# Nanobody substitutions against alpha-ribazole phosphatase

Target, alpha-ribazole phosphatase from Bacteroidota: MEIYLIRHTTPRIEKGTCYGQADLELEETFKQEAGDVLSRITMSPDNLIYSSPLKRCYKLAEKIGSTIITDKRLMELNFGEWELKNWDAINKKELDKWMTDFVDEIVPGGESYTQLASRSISFLNEVMQKQDTNVIIVTHAGVIRALLSHILRIELKDSFQIKLTYGDVIKLKKEEGNLTVVSKLSIRE

Starting nanobody: DVQLVESGGGLVQPGGSLRLSCAASGFTGNFFMMGWFRQAPGKEREFIGSIITRSGNTFYAVSEKGRFTISRDNSKNTLYLQMNSLRPEDTAVYYCAANRDPFDSFYSYWGQGTLVTVSS

Folding the sequences together gives this model.
Amino acid sequence: MEIYLIRHTTPRIEKGTCYGQADLELEETFKQEAGDVLSRITMSPDNLIYSSPLKRCYKLAEKIGSTIITDKRLMELNFGEWELKNWDAINKKELDKWMTDFVDEIVPGGESYTQLASRSISFLNEVMQKQDTNVIIVTHAGVIRALLSHILRIELKDSFQIKLTYGDVIKLKKEEGNLTVVSKLSIRE
Amino acid sequence: DVQLVESGGGLVQPGGSLRLSCAASGFTGNFFMMGWFRQAPGKEREFIGSIITRSGNTFYAVSEKGRFTISRDNSKNTLYLQMNSLRPEDTAVYYCAANRDPFDSFYSYWGQGTLVTVSS
């Protein structure tokens, strides 16, 4: 059983903006970026396609196949009241508190990184128990880092060391009930 | 606007030590992370290490094996790289970098670099 984790393509957003679960539009480069993603996937007619319901993921999933299963557990971190603010404009006291422990601190009106990890791992466990065909998962950087940290036994506070770019494709393989990362990861860059 | 300026590069003999500085100016108060990179001629840019600005936690590339130490002076808004036991293969342009978004691995701010040459 093989699993692809795919980060969405570049969203249309002003640089330096916090966005989380805000349902952003696609950047003009979407068609090219989607083509690059498709070139890195080995497709089979029996592949199951899961996607975050957010447009930047769902539209990419539509380029991969026609039958898409959405799951809210695949959504990015809920940044709550900070969404669509410039990071420089976020309340300094709230931001300072969160940055002291960004893993366990809950963003005002949002969620913690630990909560995102829990829902992401719950999703992955369910898929591994119920499916015996290859799976494609189109999701976000926070979800992918949380899942890879779980698989590689990296603490969540260190997960940002896993380099991810828009449109990254990460291949996992299930053997004897264990998941391994097949793709080369840039953990320090 | 934000600027990162590296200094302290130069010629040093093998086995020597060198301390690089990165002065940050502009609106820098919400950097999440700062880091050091290097690029040797004809090679890809290589991660050296990073520091989370609020916690002070540091992370290093495995290849550095404890020879390099990253620190930060918050009062001067300056990042440091202490390099010890230098070898000819450490010859590179050294870059300071920073980001604000913990969930984006791209460093949005870069210095112009400082050259370190290790040669007898």
């Amino acid at each position: 059983m093989e699993i692809y984790l795919i980060r969405h393509t570049t969203p249309r957003i002003e640089k330096g903006t916090c966005y989380g679960q805000a349902d952003l539009e696609l950047e003009e480069t979407f068609k090219q970026e989607a083509g690059d993603v498709l070139s890195r996937i080995t497709m089979s007619p029996d592949n199951l396609i899961y996607s975050s319901p957010l447009k930047r993921c769902y539209k990419l999933a539509e380029k991969i196949g026609s039958t898409i299963i959405t799951d809210k557990r695949l959504m990015e971190l809920n940044f709550g009241e900070w969404e669509l603010k410039n990071w420089d404009a976020i309340n300094k006291k709230e931001l300072d508190k969160w940055m002291t422990d960004f893993v366990d601190e809950i963003v005002p009106g949002g969620e913690s990184y630990t909560q995102l990890a829990s829902r992401s791992i719950s999703f992955l466990n369910e898929v591994m128990q119920k499916q015996d065909t290859n799976v494609i998962i189109v999701t976000h950087a926070g979800v992918i880092r949380a899942l890879l940290s779980h698989i590689l036994r990296i603490e969540l506070k260190d997960s940002f060391q896993i380099k991810l770019t828009y449109g990254d494709v990460i291949k996992l393989k299930k053997e004897e009930g264990n998941l391994t990362v097949v793709s080369k990861l840039s953990i320090r860059e | 606007d934000v600027q990162l300026v590296e200094s302290g590069g130069g010629l040093v003999q093998p086995g020597g030590s060198l301390r690089l500085s990165c002065a940050a100016s502009g609106f820098t108060g919400n950097f999440f992370m700062m880091g050091w990179f290097r690029q040797a001629p004809g090679k890809e840019r290589e991660f050296i290490g990073s520091i989370i600005t609020r916690s002070g936690n540091t992370f290093y590339a495995v290849s550095e094996k404890g020879r390099f130490t990253i620190s930060r002076d918050n009062s001067k808004n300056t990042l440091y790289l202490q390099m010890n036991s230098l070898r000819p293969e450490d010859t590179a342009v050294y870059y300071c970098a920073a980001n604000r978004d913990p969930f984006d691995s791209f460093y949005s701010y870069w210095g112009q670099g400082t050259l370190v040459t290790v040669s007898s």

All structures and outcomes here are computed predictions, untested by experiment.

## Glutamine in place of Asp101

Problem: Nanobody Asp101, in CDR3, rests against target Trp87. Say whether glutamine here raises predicted binding.

Solution: It does, greatly, and this mutant becomes the parent for further substitutions. Gln101 keeps the Trp87 contact, lies against target Tyr19 and hydrogen-bonds to its backbone. The longer, neutral amide probably suits this site because it can donate a hydrogen bond, which aspartate cannot.

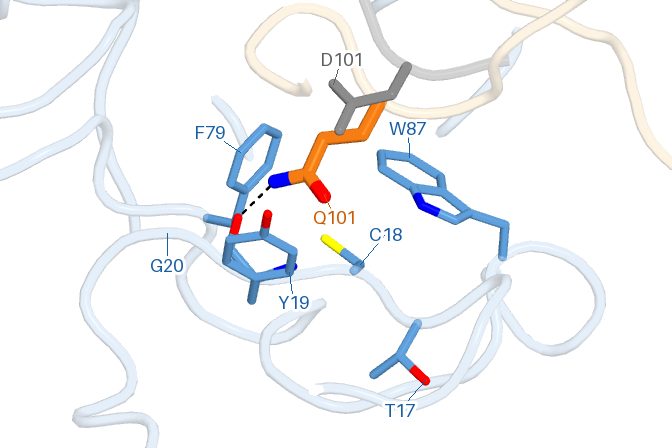
Glutamine (orange) in place of Asp101 (gray), with target residues including Tyr19 and Trp87 in blue. The close-ups each come from a single predicted structure, whose polar contacts are dashed; a bond that most other predictions lack is treated as absent in the text.

## Valine in place of Phe32

Problem: Phe32, in CDR1, nestles among target Trp98, Phe102 and Phe160. Describe how the valine mutant binds compared with the parent.

Solution: It is predicted to bind far more weakly, so the parent stays. No reliable pose emerges; valine is presumably too short to reach across this aromatic patch.

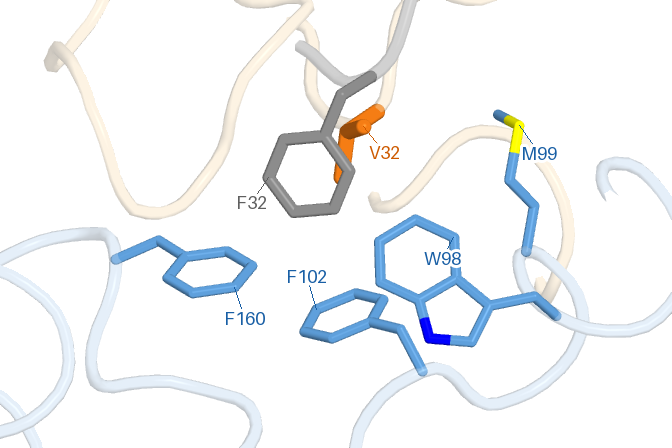
Valine in place of Phe32, with target Trp98, Met99, Phe102 and Phe160.

## Tyrosine in place of Asp104

Problem: Asp104, in CDR3, hydrogen-bonds to target Tyr166. Is the tyrosine mutant a weaker or stronger partner?

Solution: Weaker, by prediction, and it is dropped. Tyr104 only grazes target Arg145 and Arg188, and nanobody Gln101 loses its hydrogen bond to target Tyr19. Despite some new packing elsewhere, the bulky ring seems to upset the loop's polar contacts.

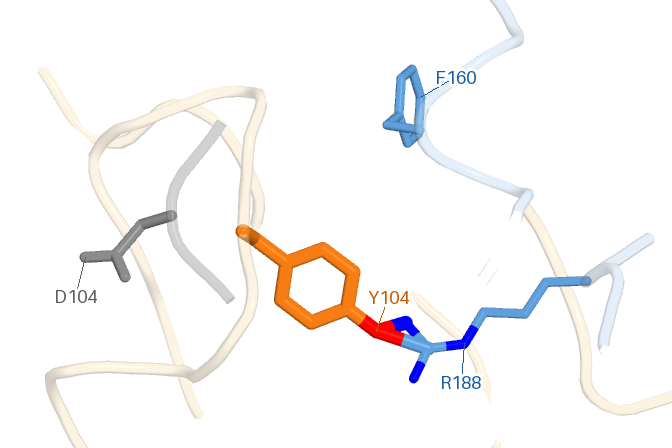
Tyrosine in place of Asp104, parent overlaid on the new pose, with target Phe160 and Arg188.

## Glycine in place of Pro102

Problem: Pro102, in CDR3, sits against target Phe79, Trp98 and Phe160. Does glycine here tend to improve or spoil binding?

Solution: It tends to spoil predicted binding badly, and the parent stands. The mutant cannot be placed with confidence. Losing proline's ring probably both removes nonpolar packing and loosens the loop.

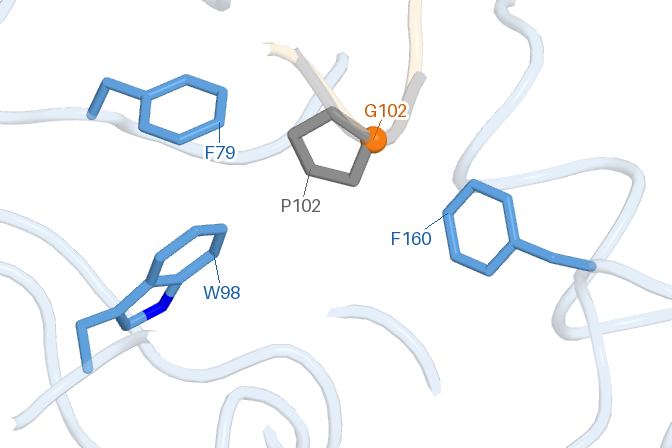
Glycine in place of Pro102, with target Phe79, Trp98 and Phe160.

## Aspartate in place of Asn57

Problem: Asn57, in CDR2, hydrogen-bonds to the backbone of target Lys157. Say whether aspartate here raises binding.

Solution: It doesn't; predicted binding falls sharply, and the substitution is discarded. The pose is uncertain, but aspartate lacks asparagine's hydrogen-bond donor and may be repelled by nearby target Asp158.

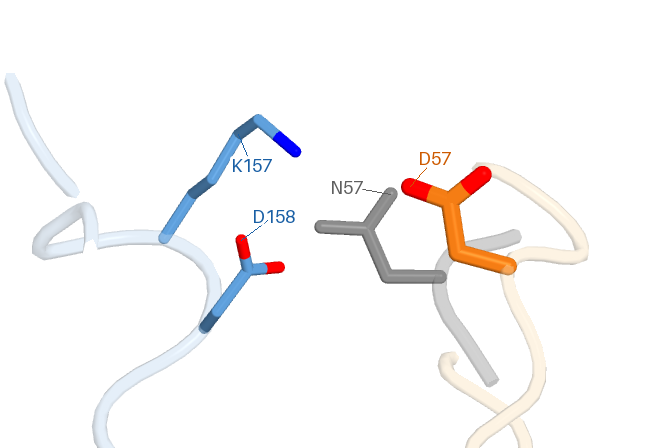
Aspartate in place of Asn57, with target Lys157 and Asp158.

## Glycine in place of Arg54

Problem: Arg54, in CDR2, meets the target through a salt bridge with Asp96, packing against Met99 and a hydrogen bond to Thr100. Describe how the glycine mutant binds relative to the parent.

Solution: It is predicted to bind far more tightly and becomes the parent. Gly54 merely brushes Met99 and Thr100, while the backbone of nanobody Thr28 gains a hydrogen bond to target Asp88. The contacts do not explain so large a gain; perhaps glycine relieves crowding or loop strain.

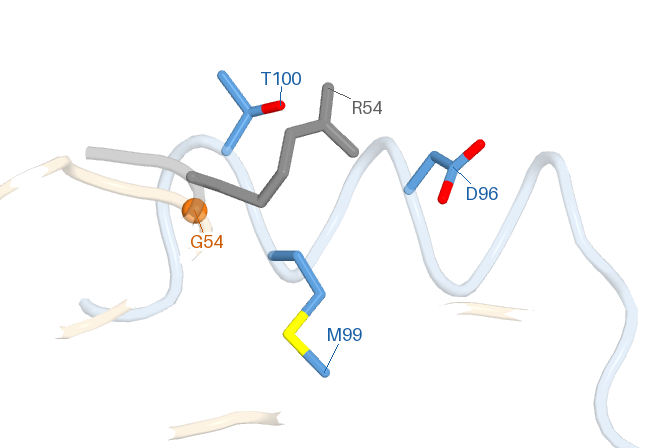
Glycine in place of Arg54, with target Asp96, Met99 and Thr100.

## Glutamate in place of Phe106

Problem: Phe106, in CDR3, leans on target Tyr166. Is the glutamate mutant a weaker or stronger partner?

Solution: Stronger, the prediction suggests, and it is carried forward. Glu106 trades that packing for a salt bridge with target Arg188. The bridge need not be the cause: a flexible polar side chain may simply suit this spot better than a hydrophobic ring.

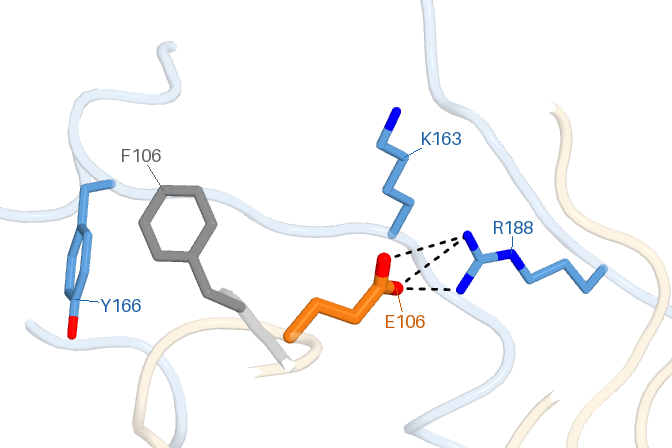
Glutamate in place of Phe106, with target Lys163, Tyr166 and Arg188.

## Serine in place of Phe31

Problem: Phe31, in CDR1, has only glancing contact with target Met99. Does serine here tend to improve or spoil binding?

Solution: It tends to spoil modelled binding severely and is not kept. Ser31 hydrogen-bonds to target Asp96, but the pose shifts and nanobody Phe32 loses target Trp98, Met99 and Phe102. Phe31 may therefore help hold its neighbor in position.

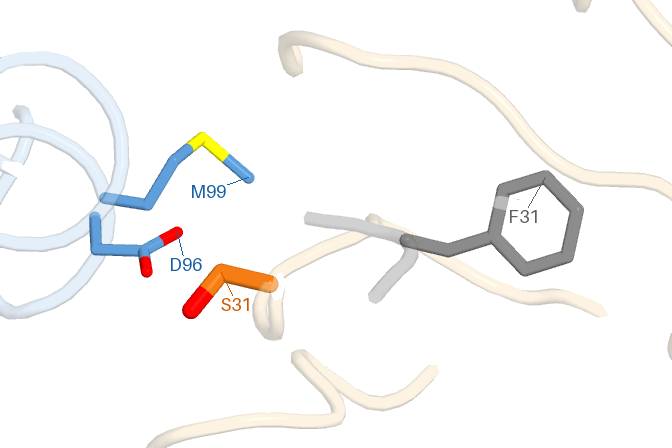
Serine in place of Phe31, parent overlaid on the new pose, with target Asp96 and Met99.

## Aspartate in place of Ser105

Problem: Ser105, in CDR3, touches target Tyr166 and hydrogen-bonds to it through its own backbone. Say whether aspartate here raises binding.

Solution: It doesn't; predicted binding is about flat, and the parent stays. Asp105 forms a salt bridge with target Arg188, while nanobody Gln101, Pro102 and Phe103 each lose some packing. These changes may cancel.

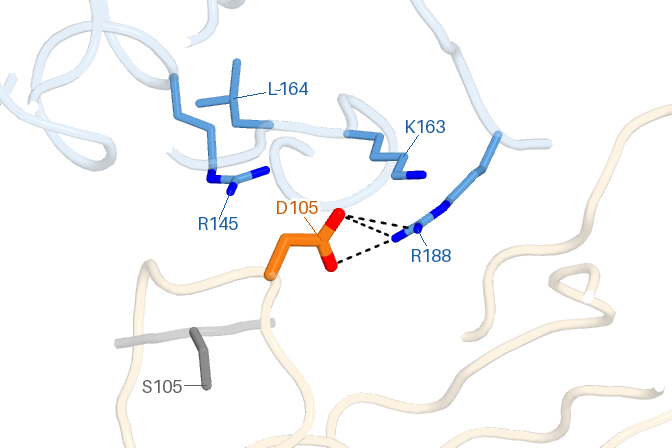
Aspartate in place of Ser105, parent overlaid on the new pose, with target Arg145 and Arg188.

## Lysine in place of Glu106

Problem: Glu106, in CDR3, forms a salt bridge with target Arg188. Describe how the lysine mutant binds compared with the parent.

Solution: It is predicted to bind much as the parent does, so glutamate stays. Lys106 loses the bridge and scarcely reaches target Tyr166. Since either charge serves, the earlier gain probably comes from exchanging phenylalanine for a polar residue.

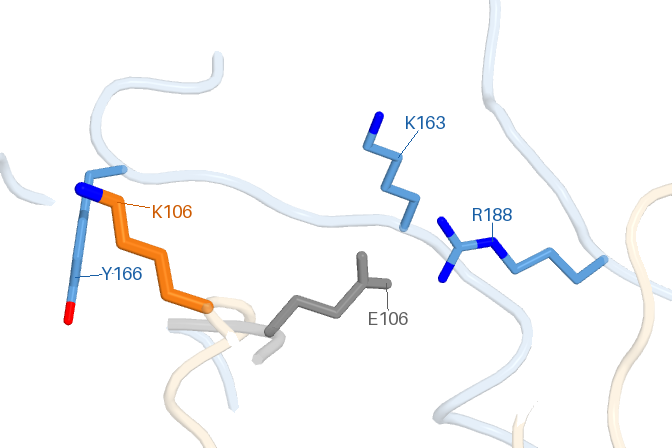
Lysine in place of Glu106, with target Lys163, Tyr166 and Arg188.

## Arginine in place of Phe103

Problem: Phe103, in CDR3, is surrounded by target Glu76, Leu77, Phe79, Tyr113, Ala141, Gly142 and Phe160. Is the arginine mutant a weaker or stronger partner?

Solution: Weaker, as modelled, so phenylalanine remains. Arg103 hydrogen-bonds to the backbone of target Tyr19 but comes close to target Arg7. Vacating a largely nonpolar pocket and bringing positive charges together likely outweigh that bond.

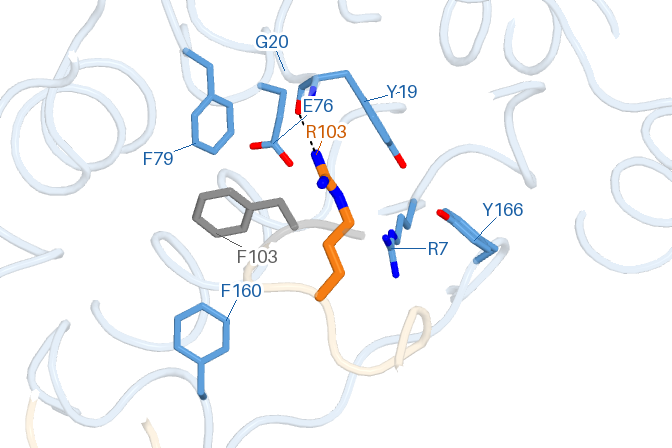
Arginine in place of Phe103, with target Arg7, Tyr19, Phe79 and Phe160.

## Arginine in place of Phe32

Problem: Phe32, in CDR1, now contacts target Trp98, Met99, Phe102 and Phe160. Does arginine here tend to improve or spoil binding?

Solution: It tends to spoil predicted binding greatly, and the parent is retained. The nanobody adopts a different pose, with Arg32 forming a salt bridge to target Asp88 and lying along target Leu95 and Met99. The hydrophobic patch apparently favors a large, uncharged ring.

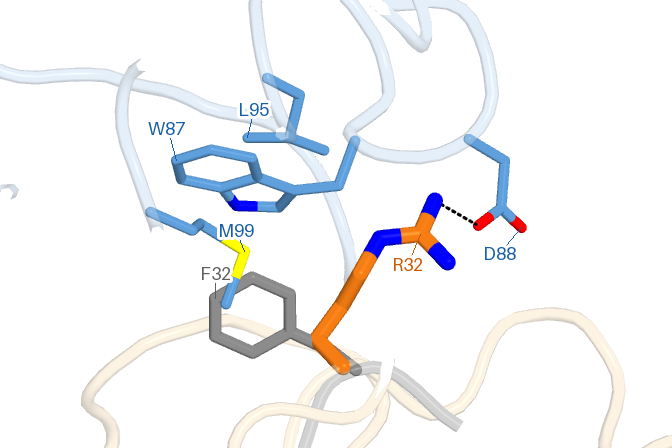
Arginine in place of Phe32, parent overlaid on the new pose, with target Asp88, Leu95 and Met99.

## Methionine in place of Arg100

Problem: Arg100, in CDR3, lies against target Trp87 and forms a salt bridge with target Asp88. Say whether methionine here raises binding.

Solution: It doesn't; computed binding is essentially level, and arginine stays. Met100 keeps the Trp87 contact without the bridge, suggesting that a long side chain suffices and the charge adds little.

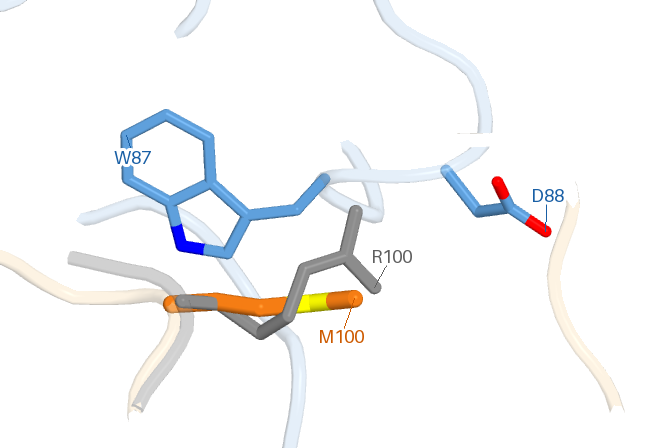
Methionine in place of Arg100, with target Trp87 and Asp88.

## Arginine in place of Phe59

Problem: Phe59, in CDR2, rests on target Asp158 and Gln161. Describe how the arginine mutant binds relative to the parent.

Solution: It is predicted to bind more weakly and is set aside. Arg59 keeps both contacts, adds a salt bridge with Asp158 and reaches target Arg188 and Glu189. These contacts do not explain the loss, though partly burying a charge may be costly.

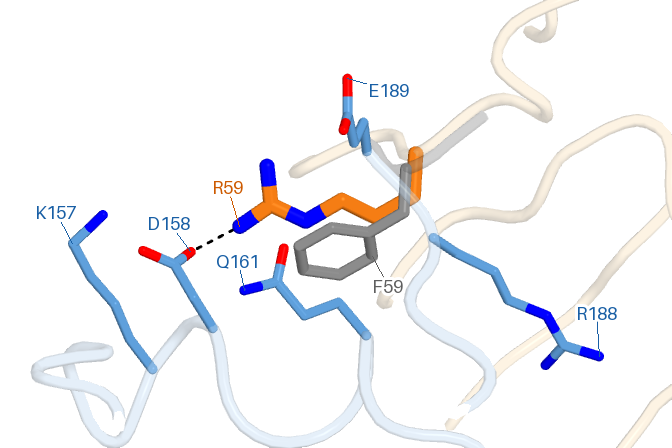
Arginine in place of Phe59, with target Asp158, Gln161, Arg188 and Glu189.

## Glycine in place of Ser105

Problem: Ser105, in CDR3, meets target Tyr166 through packing and a backbone hydrogen bond. Is the glycine mutant a weaker or stronger partner?

Solution: Apparently neither, by prediction, so serine stays. Gly105 loses the packing but keeps the hydrogen bond, which needs no side chain. Serine's side chain probably contributes little.

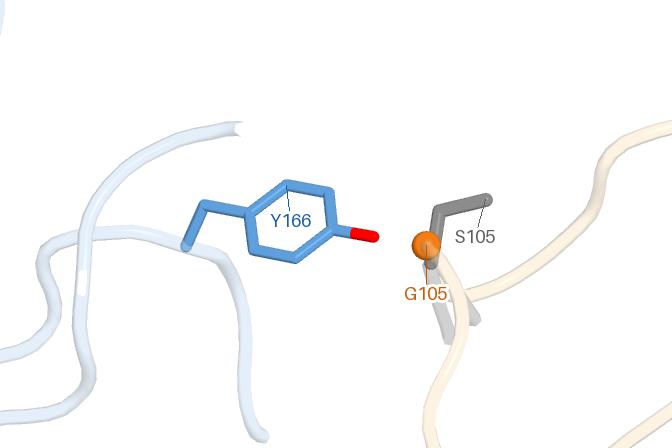
Glycine in place of Ser105, with target Tyr166.

## Serine in place of Asn30

Problem: Asn30, in CDR1, only skims target Leu95 and Met99. Does serine here tend to improve or spoil predicted binding?

Solution: It seems to do neither, and the parent stands. Ser30 makes similarly faint contact with target Asp96 and Met99, so this position is probably peripheral.

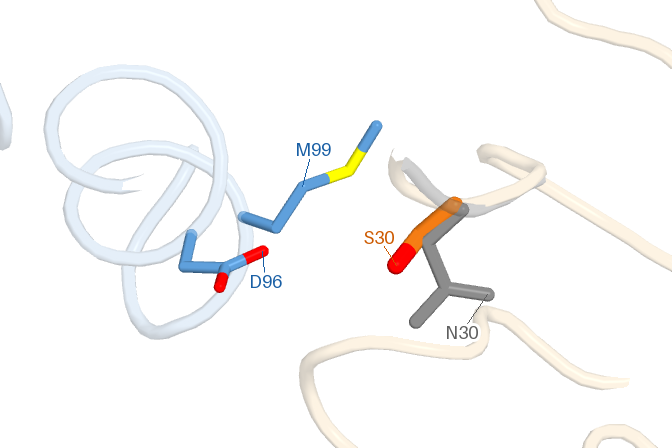
Serine in place of Asn30, with target Asp96 and Met99.

## Gly54, Gln101 and Glu106 together

The best design has glycine in place of Arg54, glutamine in place of Asp101 and glutamate in place of Phe106. It is predicted to bind far better than the starting nanobody, with a confidently modelled interface.

Final nanobody: DVQLVESGGGLVQPGGSLRLSCAASGFTGNFFMMGWFRQAPGKEREFIGSIITGSGNTFYAVSEKGRFTISRDNSKNTLYLQMNSLRPEDTAVYYCAANRQPFDSEYSYWGQGTLVTVSS

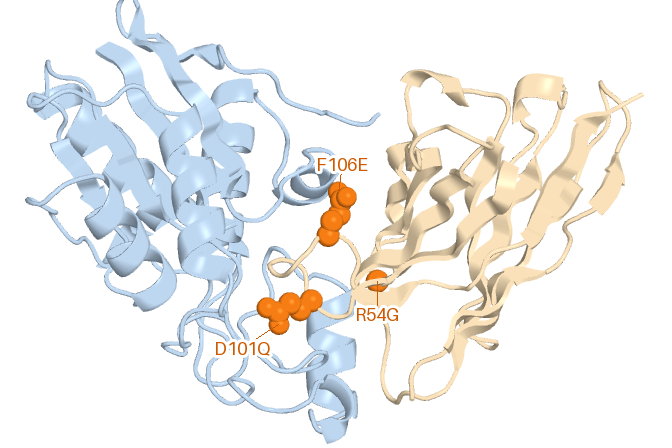
The final complex, with the target pale blue, the nanobody pale orange and the substituted side chains as orange spheres.

## What this target wants from a binder

The predictions favor a hydrophobic core. Nanobody Phe32 and Pro102 set their rings against the patch around target Trp98 and Phe160, while nanobody Phe103 fills the pocket lined by target Leu77, Phe79 and Tyr113. Phenylalanine is also preferred to serine at nanobody position 31 and to arginine at 59.

Around that core, they favor particular hydrogen-bonding side chains on the nanobody: Gln101 for the backbone of target Tyr19, Asp104 for target Tyr19 and Tyr166, and neutral Asn57 beside target Asp158. Nanobody position 54 does better with glycine than arginine, and 106 accepts a long polar residue of either charge. Positions 30, 100 and 105 tolerate the substitutions tried.

The predictions argue against shrinking or charging the core rings, placing aspartate at nanobody position 57 or 101, or adding bulk at 104. They also give little reward to salt bridges alone, especially any gained at the expense of hydrophobic packing.